The binder covers a surface where a strand near the target's N-terminus lies beside its C-terminal helix, mixing hydrophobic side chains, acidic groups and exposed backbone. The target is an HPr family phosphocarrier protein from a Christensenellaceae bacterium, and the binder is a nanobody, numbered sequentially along its chain. Every structure and outcome here is computed, not measured.

Target: MKETPISIKSLLPFNRQQALRIVSKADNFRAQCLIKSKDGVINAKSVLGLMSLRPGDHRLSCNGVDEEQAHETLLELLSVMLSEK

Starting nanobody: DVQLVESGGGSVQAGGSLRLSCAASGKDFVASAMGWFRQAPGKEREGVAAGYVVATEKYYADSVKGRFTVSLDNAENTVYLQMNSLKPEDTALYYCAAARRYSDRLYLPSVYDYWGQGTQVTVSS

Structure prediction before any mutation:
């Protein structure tokens, strides 16, 4: 399992297009990809889940045969999305 | 197109402090990490400190742990290095660097795609 604390509150809430971008990348991997907070766990492969994500302290968790590649790809995508603001 | 501009270098006596700043500018600047390297005359360039844009973890060289603090301001595309308790061996040309791709090896120069021109830090005894 690859799990990293992340800071994405300035991107939240995700709109539908942002959620679709994330799901599109995450769906390329077999690993389970989750965004965890103290209040719950959101599936990064779920558009509706991502759109429900609230500001707070988050962790990105990828678990599976390709967990490292999934983790890196999602971190890179989130970095790109931050630079577009 | 992308430019990294360091500032804040200078001369200080041992025990003193300096704060380095590095602003990234340019169309389409994207980074997953930003950090600081240094090179003293006759020595190889070495990683000093770095942080990620999204992940909150930081890298520090053993020689600077507890004395230097790296921080990033993502809204300003800026990385800072607070240098406290400076020693003569910290004397070097300090470079800002930015990496487009994620890597867990932020101490390696080959990870970084953009480099500044450097700012001189001189610590006298």
């Amino acid at each position: 399992m690859k799990e990293t604390p992340i800071s994405i509150k300035s991107l939240l809430p995700f709109n539908r297009q942002q959620a679709l971008r994330i799901v599109s990348k995450a769906d390329n991997f077999r690993a389970q990809c989750l965004i965890k907070s103290k209040d719950g766990v959101i599936n990064a492969k779920s558009v509706l889940g991502l759109m429900s994500l609230r500001p707070g302290d988050h962790r990105l968790s990828c678990n599976g045969v390709d967990e490292e590649q999934a983790h890196e790809t999602l971190l890179e995508l989130l970095s790109v999305m931050l630079s577009e603001k | 197109d992308v430019q990294l501009v360091e500032s804040g270098g200078g001369s200080v006596q041992a025990g003193g402090s300096l704060r380095l700043s590095c602003a990234a500018s340019g169309k389409d600047f994207v980074a997953s990490a930003m950090g600081w390297f240094r090179q003293a005359p006759g020595k190889e360039r070495e990683g000093v400190a770095a942080g990620y844009v999204v992940a909150t973890e930081k890298y520090y060289a053993d020689s600077v742990k507890g004395r230097f603090t790296v921080s990033l301001d993502n809204a300003e595309n800026t990385v800072y290095l607070q240098m406290n308790s400076l020693k003569p061996e910290d004397t070097a040309l300090y470079y800002c660097a930015a990496a487009r791709r994620y890597s867990d090896r932020l101490y390696l120069p080959s990870v970084y795609d953009y480099w500044g021109q450097g700012t001189q830090v001189t610590v006298s005894s």

## Round 1

Binder V54, in CDR2, packs against target I6, L75, L78 and S79 and shares a backbone hydrogen bond with S7. How is the V54→L variant predicted to bind?

More weakly than the starting design. Leucine reaches target I8 and L82 but leaves S79, while binder Y102 loses target E76. The longer side chain may shift the binder at CDR3's expense.

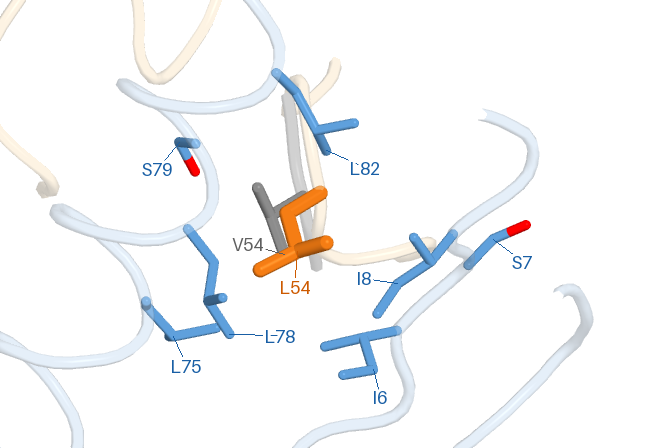
V54→L beside target I6, I8, L75, L78 and L82, with the old side chain gray, the new orange and target residues blue. Here and below, any dashes link polar atoms that lie close in one sampled model; a bond that most other predictions lack is treated as absent in the text.

## Round 2

Binder R101, in CDR3, forms a salt bridge with target E76, and binder D104 grazes target K2. Does predicted binding survive R101→Y/D104→N?

No, it weakens sharply, and no reliable pose emerges. Tyrosine cannot replace the charge pair, a plausible cause, though D104→N may contribute.

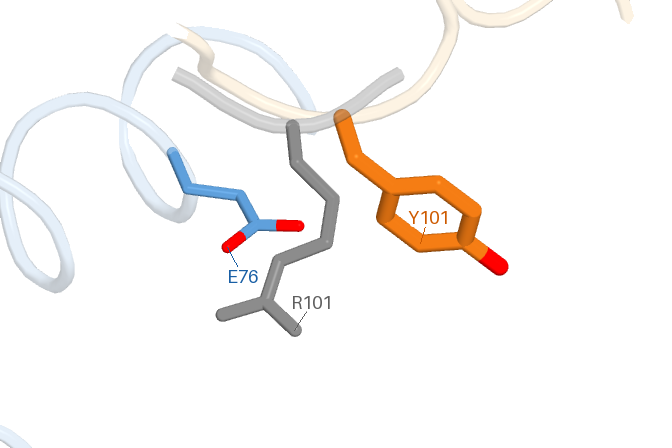
R101→Y beside target E76.

## Round 3

Binder S32 brushes target S79, and binder E57 brushes T4 and P5. Binder R101 pairs with E76, while Y102 lies against E72, L75 and E76. How does predicted affinity respond to S32→I/E57→Y/R101→N/Y102→R?

It falls steeply, leaving the placement uncertain. Asparagine cannot keep the salt bridge, but any of the four changes could matter.

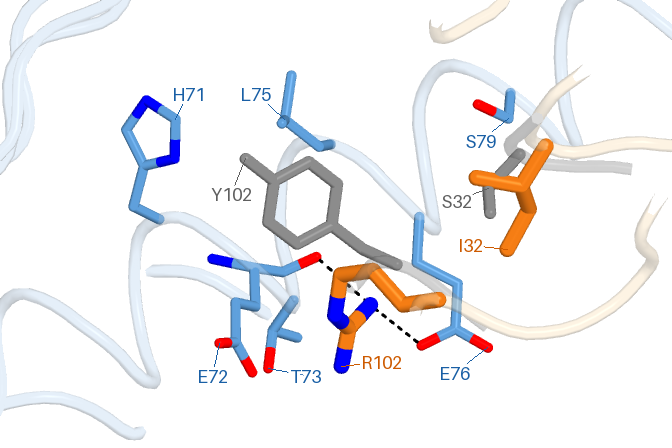
Y102→R and S32→I near target E72, L75, E76 and S79.

## Round 4

Binder T56, in CDR2, rests on target I6 and bonds backbone to backbone with P5. With R101's salt bridge also involved, how should the T56→S/R101→M variant bind?

Far more weakly, the model predicts, with no dependable pose. Serine lacks threonine's methyl group and methionine lacks arginine's charge, so either loss could count.

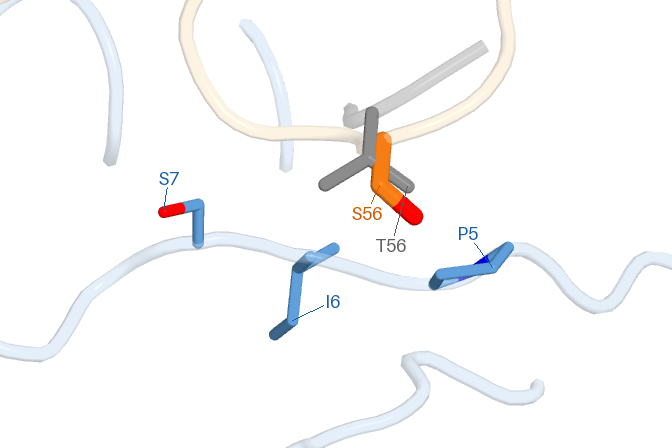
T56→S beside target P5, I6 and S7.

## Round 5

Binder Y102 packs on target E72, L75 and E76, with a backbone hydrogen bond to E76. Does predicted binding hold up under Y102→R alone?

Yes, it improves, and the change is kept. Arginine still lies against E72 and L75 and adds a salt bridge to E72, probably suiting this acidic stretch better. Binder V53 leaves target S79, but framework N74 gains target S7, S10 and L82.

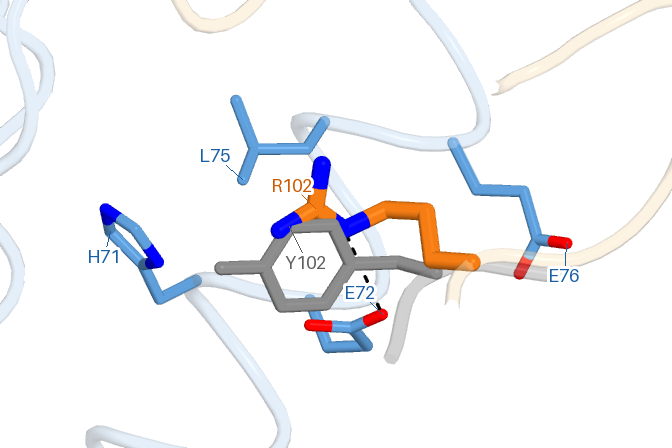
Y102→R beside target E72, L75 and E76.

## Round 6

Binder F29, in CDR1, skims target S83, and binder R101 both packs and pairs with E76. What does F29→Y/R101→Q do to predicted affinity?

It falls. Y29 still only skims S83, while neutral Q101 hardly reaches E76, making the lost salt bridge the likelier cause.

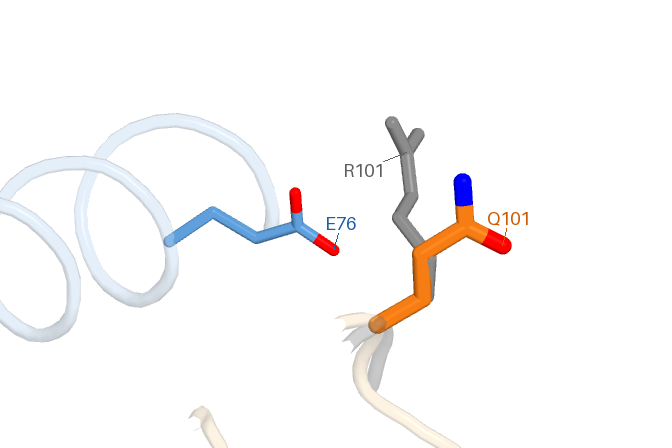
R101→Q beside target E76.

## Round 7

Binder A55 lightly touches target T4, P5 and I6, next to T56's backbone bond with P5. How is A55→T/T56→L predicted to compare with the best design so far?

It binds more weakly. T55 gains target L75 and L56 meets S7, but the P5 bond and I6 packing disappear, as does binder N74's bond to S10. The loop probably sits less well along the strand.

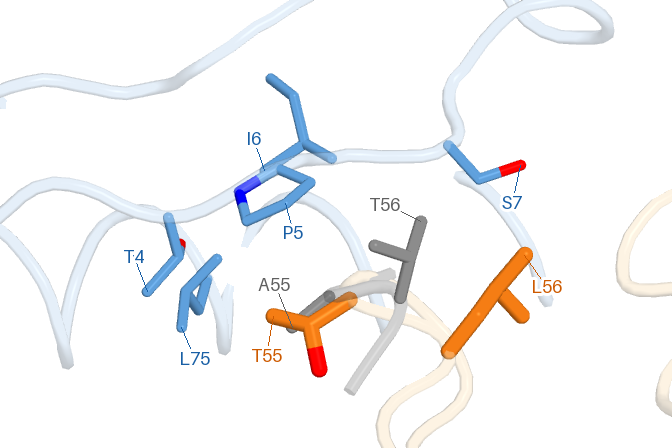
T56→L and A55→T near target P5, I6, S7 and L75.

## Round 8

Binder V30 packs on target V80 and S83. Binder F29 and A31 graze the same helix end, and T56 holds the strand. Does modelled binding withstand F29→Y/V30→I/A31→F/T56→Y?

No, it drops sharply, and the pose becomes unreliable. All four side chains grow, so crowding is possible, but none can be singled out.

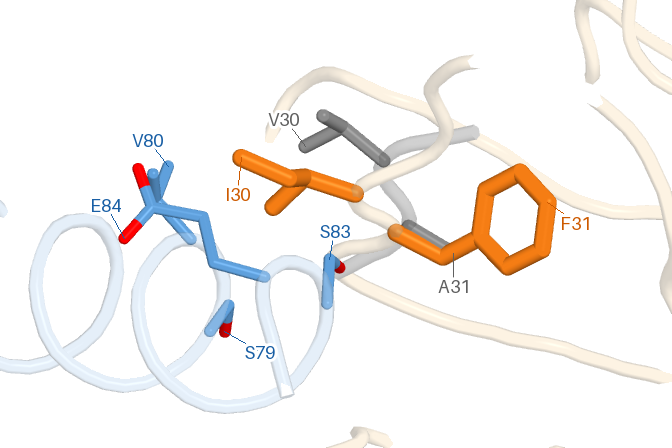
V30→I and A31→F, laid onto the earlier design's pose, near target S79, V80, S83 and E84.

## Round 9

Binder A55 and T56 still lie along target T4, P5 and I6. Where does A55→P/T56→V take predicted affinity?

Far down, with no trustworthy pose. Proline restricts the backbone and valine removes a hydroxyl, and either might disturb the loop's fit against the strand.

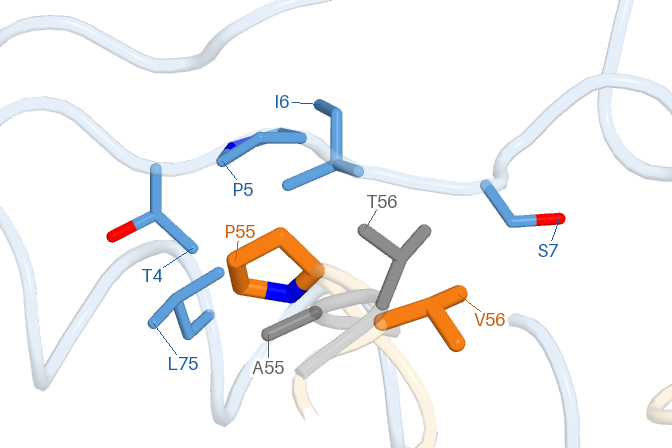
T56→V and A55→P, laid onto the earlier design's pose, near target T4, P5, I6 and S7.

## Round 10

Binder F29 grazes target S83, T56 bonds to P5, and R101 and R102 pair with E76 and E72. How is the F29→M/T56→V/R101→Q/R102→F variant expected to bind?

Much more weakly, and the model cannot place it with confidence. Removing both positive charges opposite the glutamates is a likely contributor.

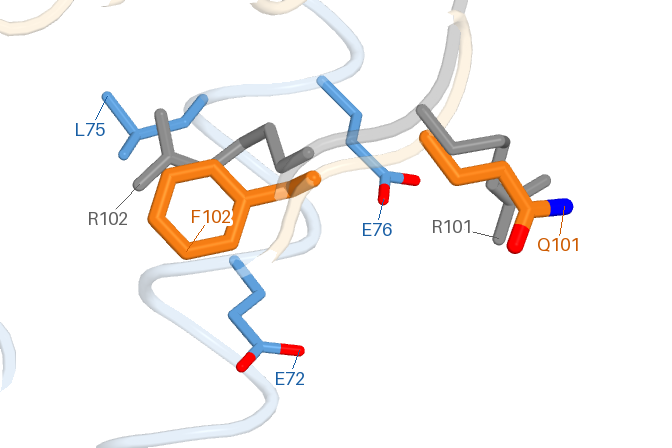
R102→F and R101→Q near target E72, L75 and E76.

## Round 11

Binder A31 only brushes target S79 and S83. Does predicted binding come through A31→K intact?

No, it weakens. Lysine gains nothing, and binder N74 loses target S7, S10 and L82. The local contacts do not explain that distant loss.

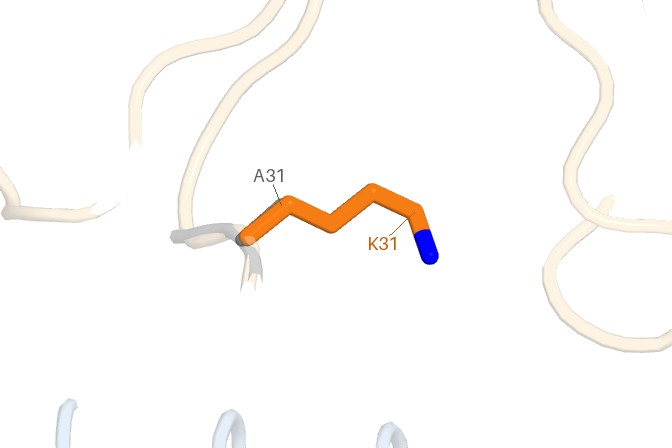
A31→K, with no target residue close enough to be drawn.

## Round 12

Binder F29 skims target S83, and binder S32 skims E76 and S79. How does F29→Y/S32→T affect predicted affinity?

It rises, and both changes are carried forward. T32 now packs on S79, perhaps through its added methyl group, while Y29 remains peripheral. Neither is tested alone.

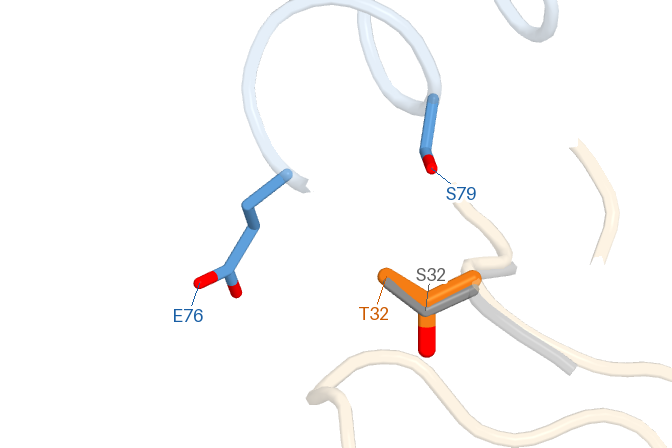
S32→T beside target E76 and S79.

## Round 13

Binder D28, in CDR1, has no steady target contact, while V54 packs on target I6, L78 and S79. How is D28→G/V54→L predicted to bind relative to the best design so far?

More tightly, so both stay. L54 adds I8, L75 and L82 while keeping S79 and the S7 backbone bond. Binder V30 reaches target E84, and binder N74 and N77 bond to the backbones of K9 and S83, though N74 releases S10.

The same leucine fared worse in round 1, so its value seems to depend on context. Flexible G28 or the changes kept since then may help accommodate it.

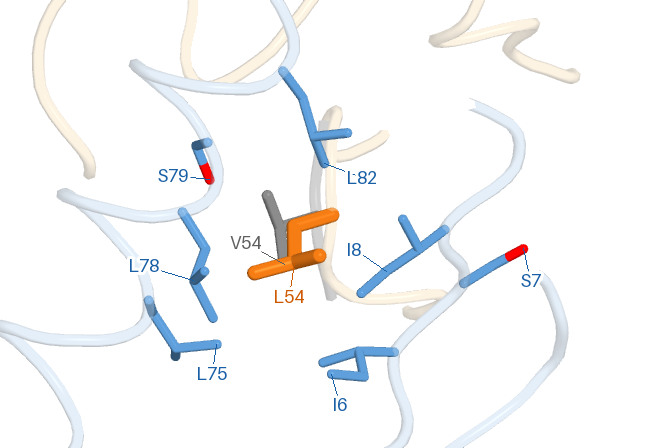
V54→L among target I6, I8, L75, L78, S79 and L82.

## Round 14

Binder V30 packs on target V80 and E84, and A31 makes a backbone hydrogen bond to S83. Binder Y52 has no steady contact, and A55 grazes the strand. Does predicted binding survive V30→S/A31→Y/Y52→H/A55→V?

Yes, it improves, and all four are kept. S30 retains its neighbors, Y31 adds packing on S83, V55 meets T4 and L75, and H52 makes no steady contact. Binder Y29, V53 and R102 gain contacts with target K85, S79 and E76 respectively, while N74 and N77 lose some. Broader packing may explain the gain, but the credit cannot be divided.

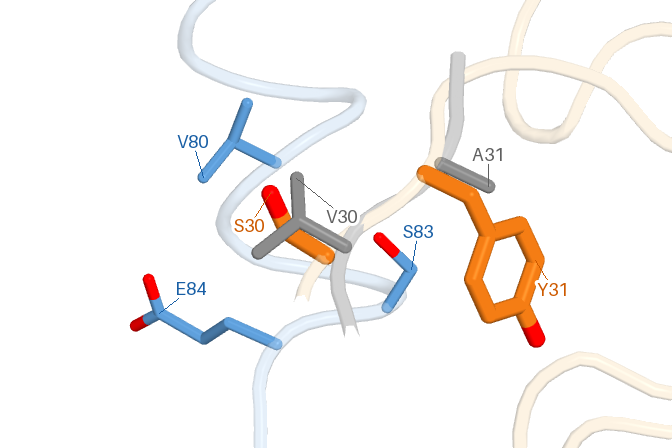
V30→S and A31→Y near target V80, S83 and E84.

## Round 15

Binder Y29 packs and shares a backbone bond with target K85. Binder R100 and R101 now just graze E76, while R102 holds E72, L75 and E76. What happens to predicted affinity with Y29→K/R100→Q/R101→Y/R102→K?

It falls steeply. Y101 packs on E76, but K29, Q100 and K102 find no steady partners. Positive charge at 102 seems insufficient, at least alongside these other changes.

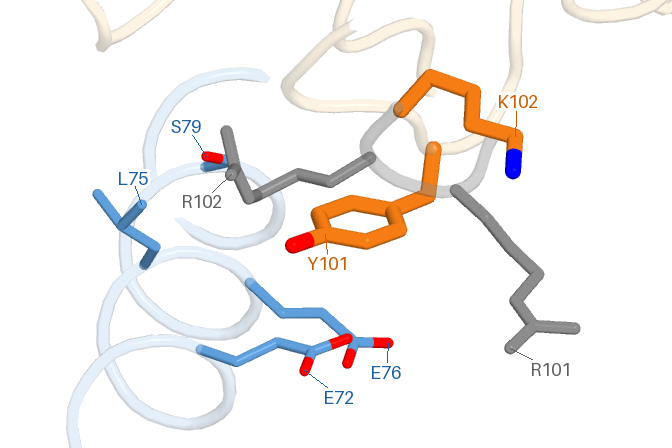
R102→K and R101→Y near target E72, L75, E76 and S79.

## Round 16

Binder G26 brushes target K85, S30 packs on V80 and E84, T56 holds P5, I6 and S7, and R100 grazes E76. How should the G26→R/S30→V/T56→I/R100→Y variant bind?

Far more weakly, by prediction. V30 keeps its contacts, and I56 keeps the P5 bond and even reaches target D57. However, R26 and Y100 engage nothing steadily, and binder Y29 loses K85. Arginine near that lysine may unsettle CDR1.

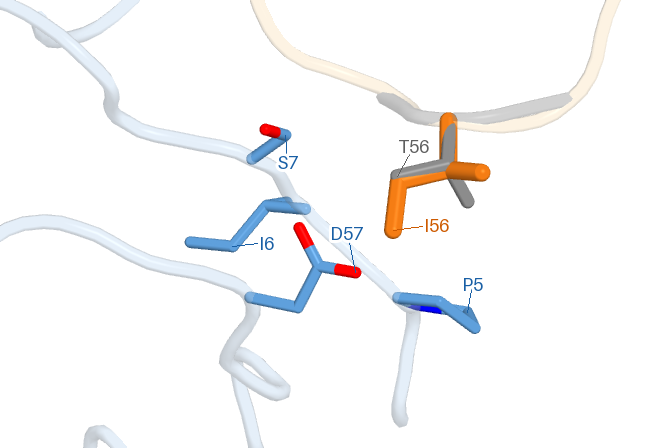
T56→I beside target P5, I6, S7 and D57.

## Round 17

Binder G26 brushes target K85, S30 and Y31 cover V80, S83 and E84, and R101 grazes E76. Does predicted binding persist through G26→R/S30→M/Y31→A/R101→S?

No, it weakens greatly. M30 makes only glancing contact, A31 keeps the S83 bond without the packing, and R26 and S101 have no steady partners. Binder R102 also loses E76 and V53 loses L82, suggesting a looser fit along the helix.

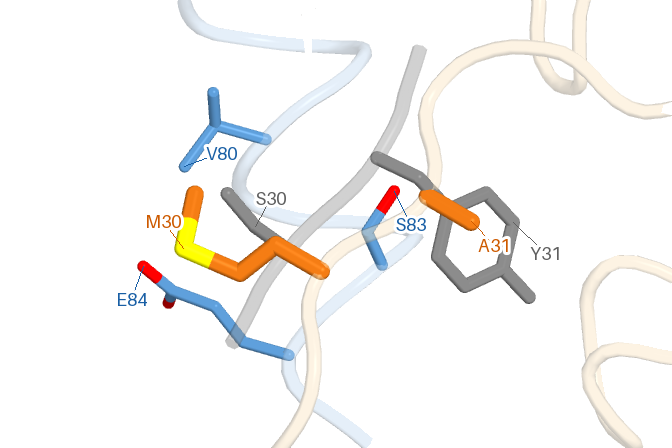
S30→M and Y31→A near target V80, S83 and E84.

## What the target favors

The best design overall comes from round 14 and carries F29→Y/S32→T, D28→G/V54→L, V30→S/A31→Y/Y52→H/A55→V and Y102→R. It is predicted to bind far better than the start, with a confidently modelled interface.

Final nanobody: DVQLVESGGGSVQAGGSLRLSCAASGKGYSYTAMGWFRQAPGKEREGVAAGHVLVTEKYYADSVKGRFTVSLDNAENTVYLQMNSLKPEDTALYYCAAARRRSDRLYLPSVYDYWGQGTQVTVSS

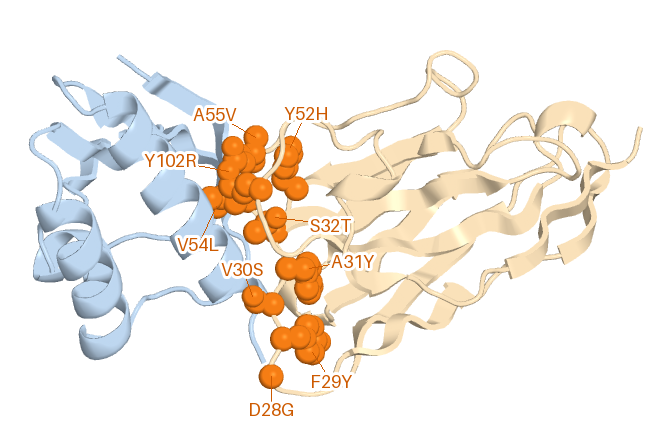
The final complex, with the target pale blue, the binder pale orange and side chains that differ from the start as orange spheres.

The predictions favor hydrophobic CDR2 side chains between strand and helix: V53, L54 and V55 together cover target T4, I6, I8, L75, L78, S79 and L82, though leucine's success depends on its surroundings. Binder 54 and 56 also make backbone bonds to target S7 and P5.

On the acidic part of the helix, the predictions favor arginine at binder 102, pairing with target E72 and lying across L75. This is the only gain traced to a single change. At the helix end and tail, the preferred CDR1 has tyrosines at 29 and 31 against target K85 and S83, with small S30 and T32 against V80, E84 and S79.

The predictions discourage lysine at binder 31 and, less firmly, arginine at 26 or replacing T56 or R101. Those last three always accompany a loss but are never tested alone, and R101 hardly touches the target in the final model. Extra contacts at one position are not enough if the other loops lose their hold.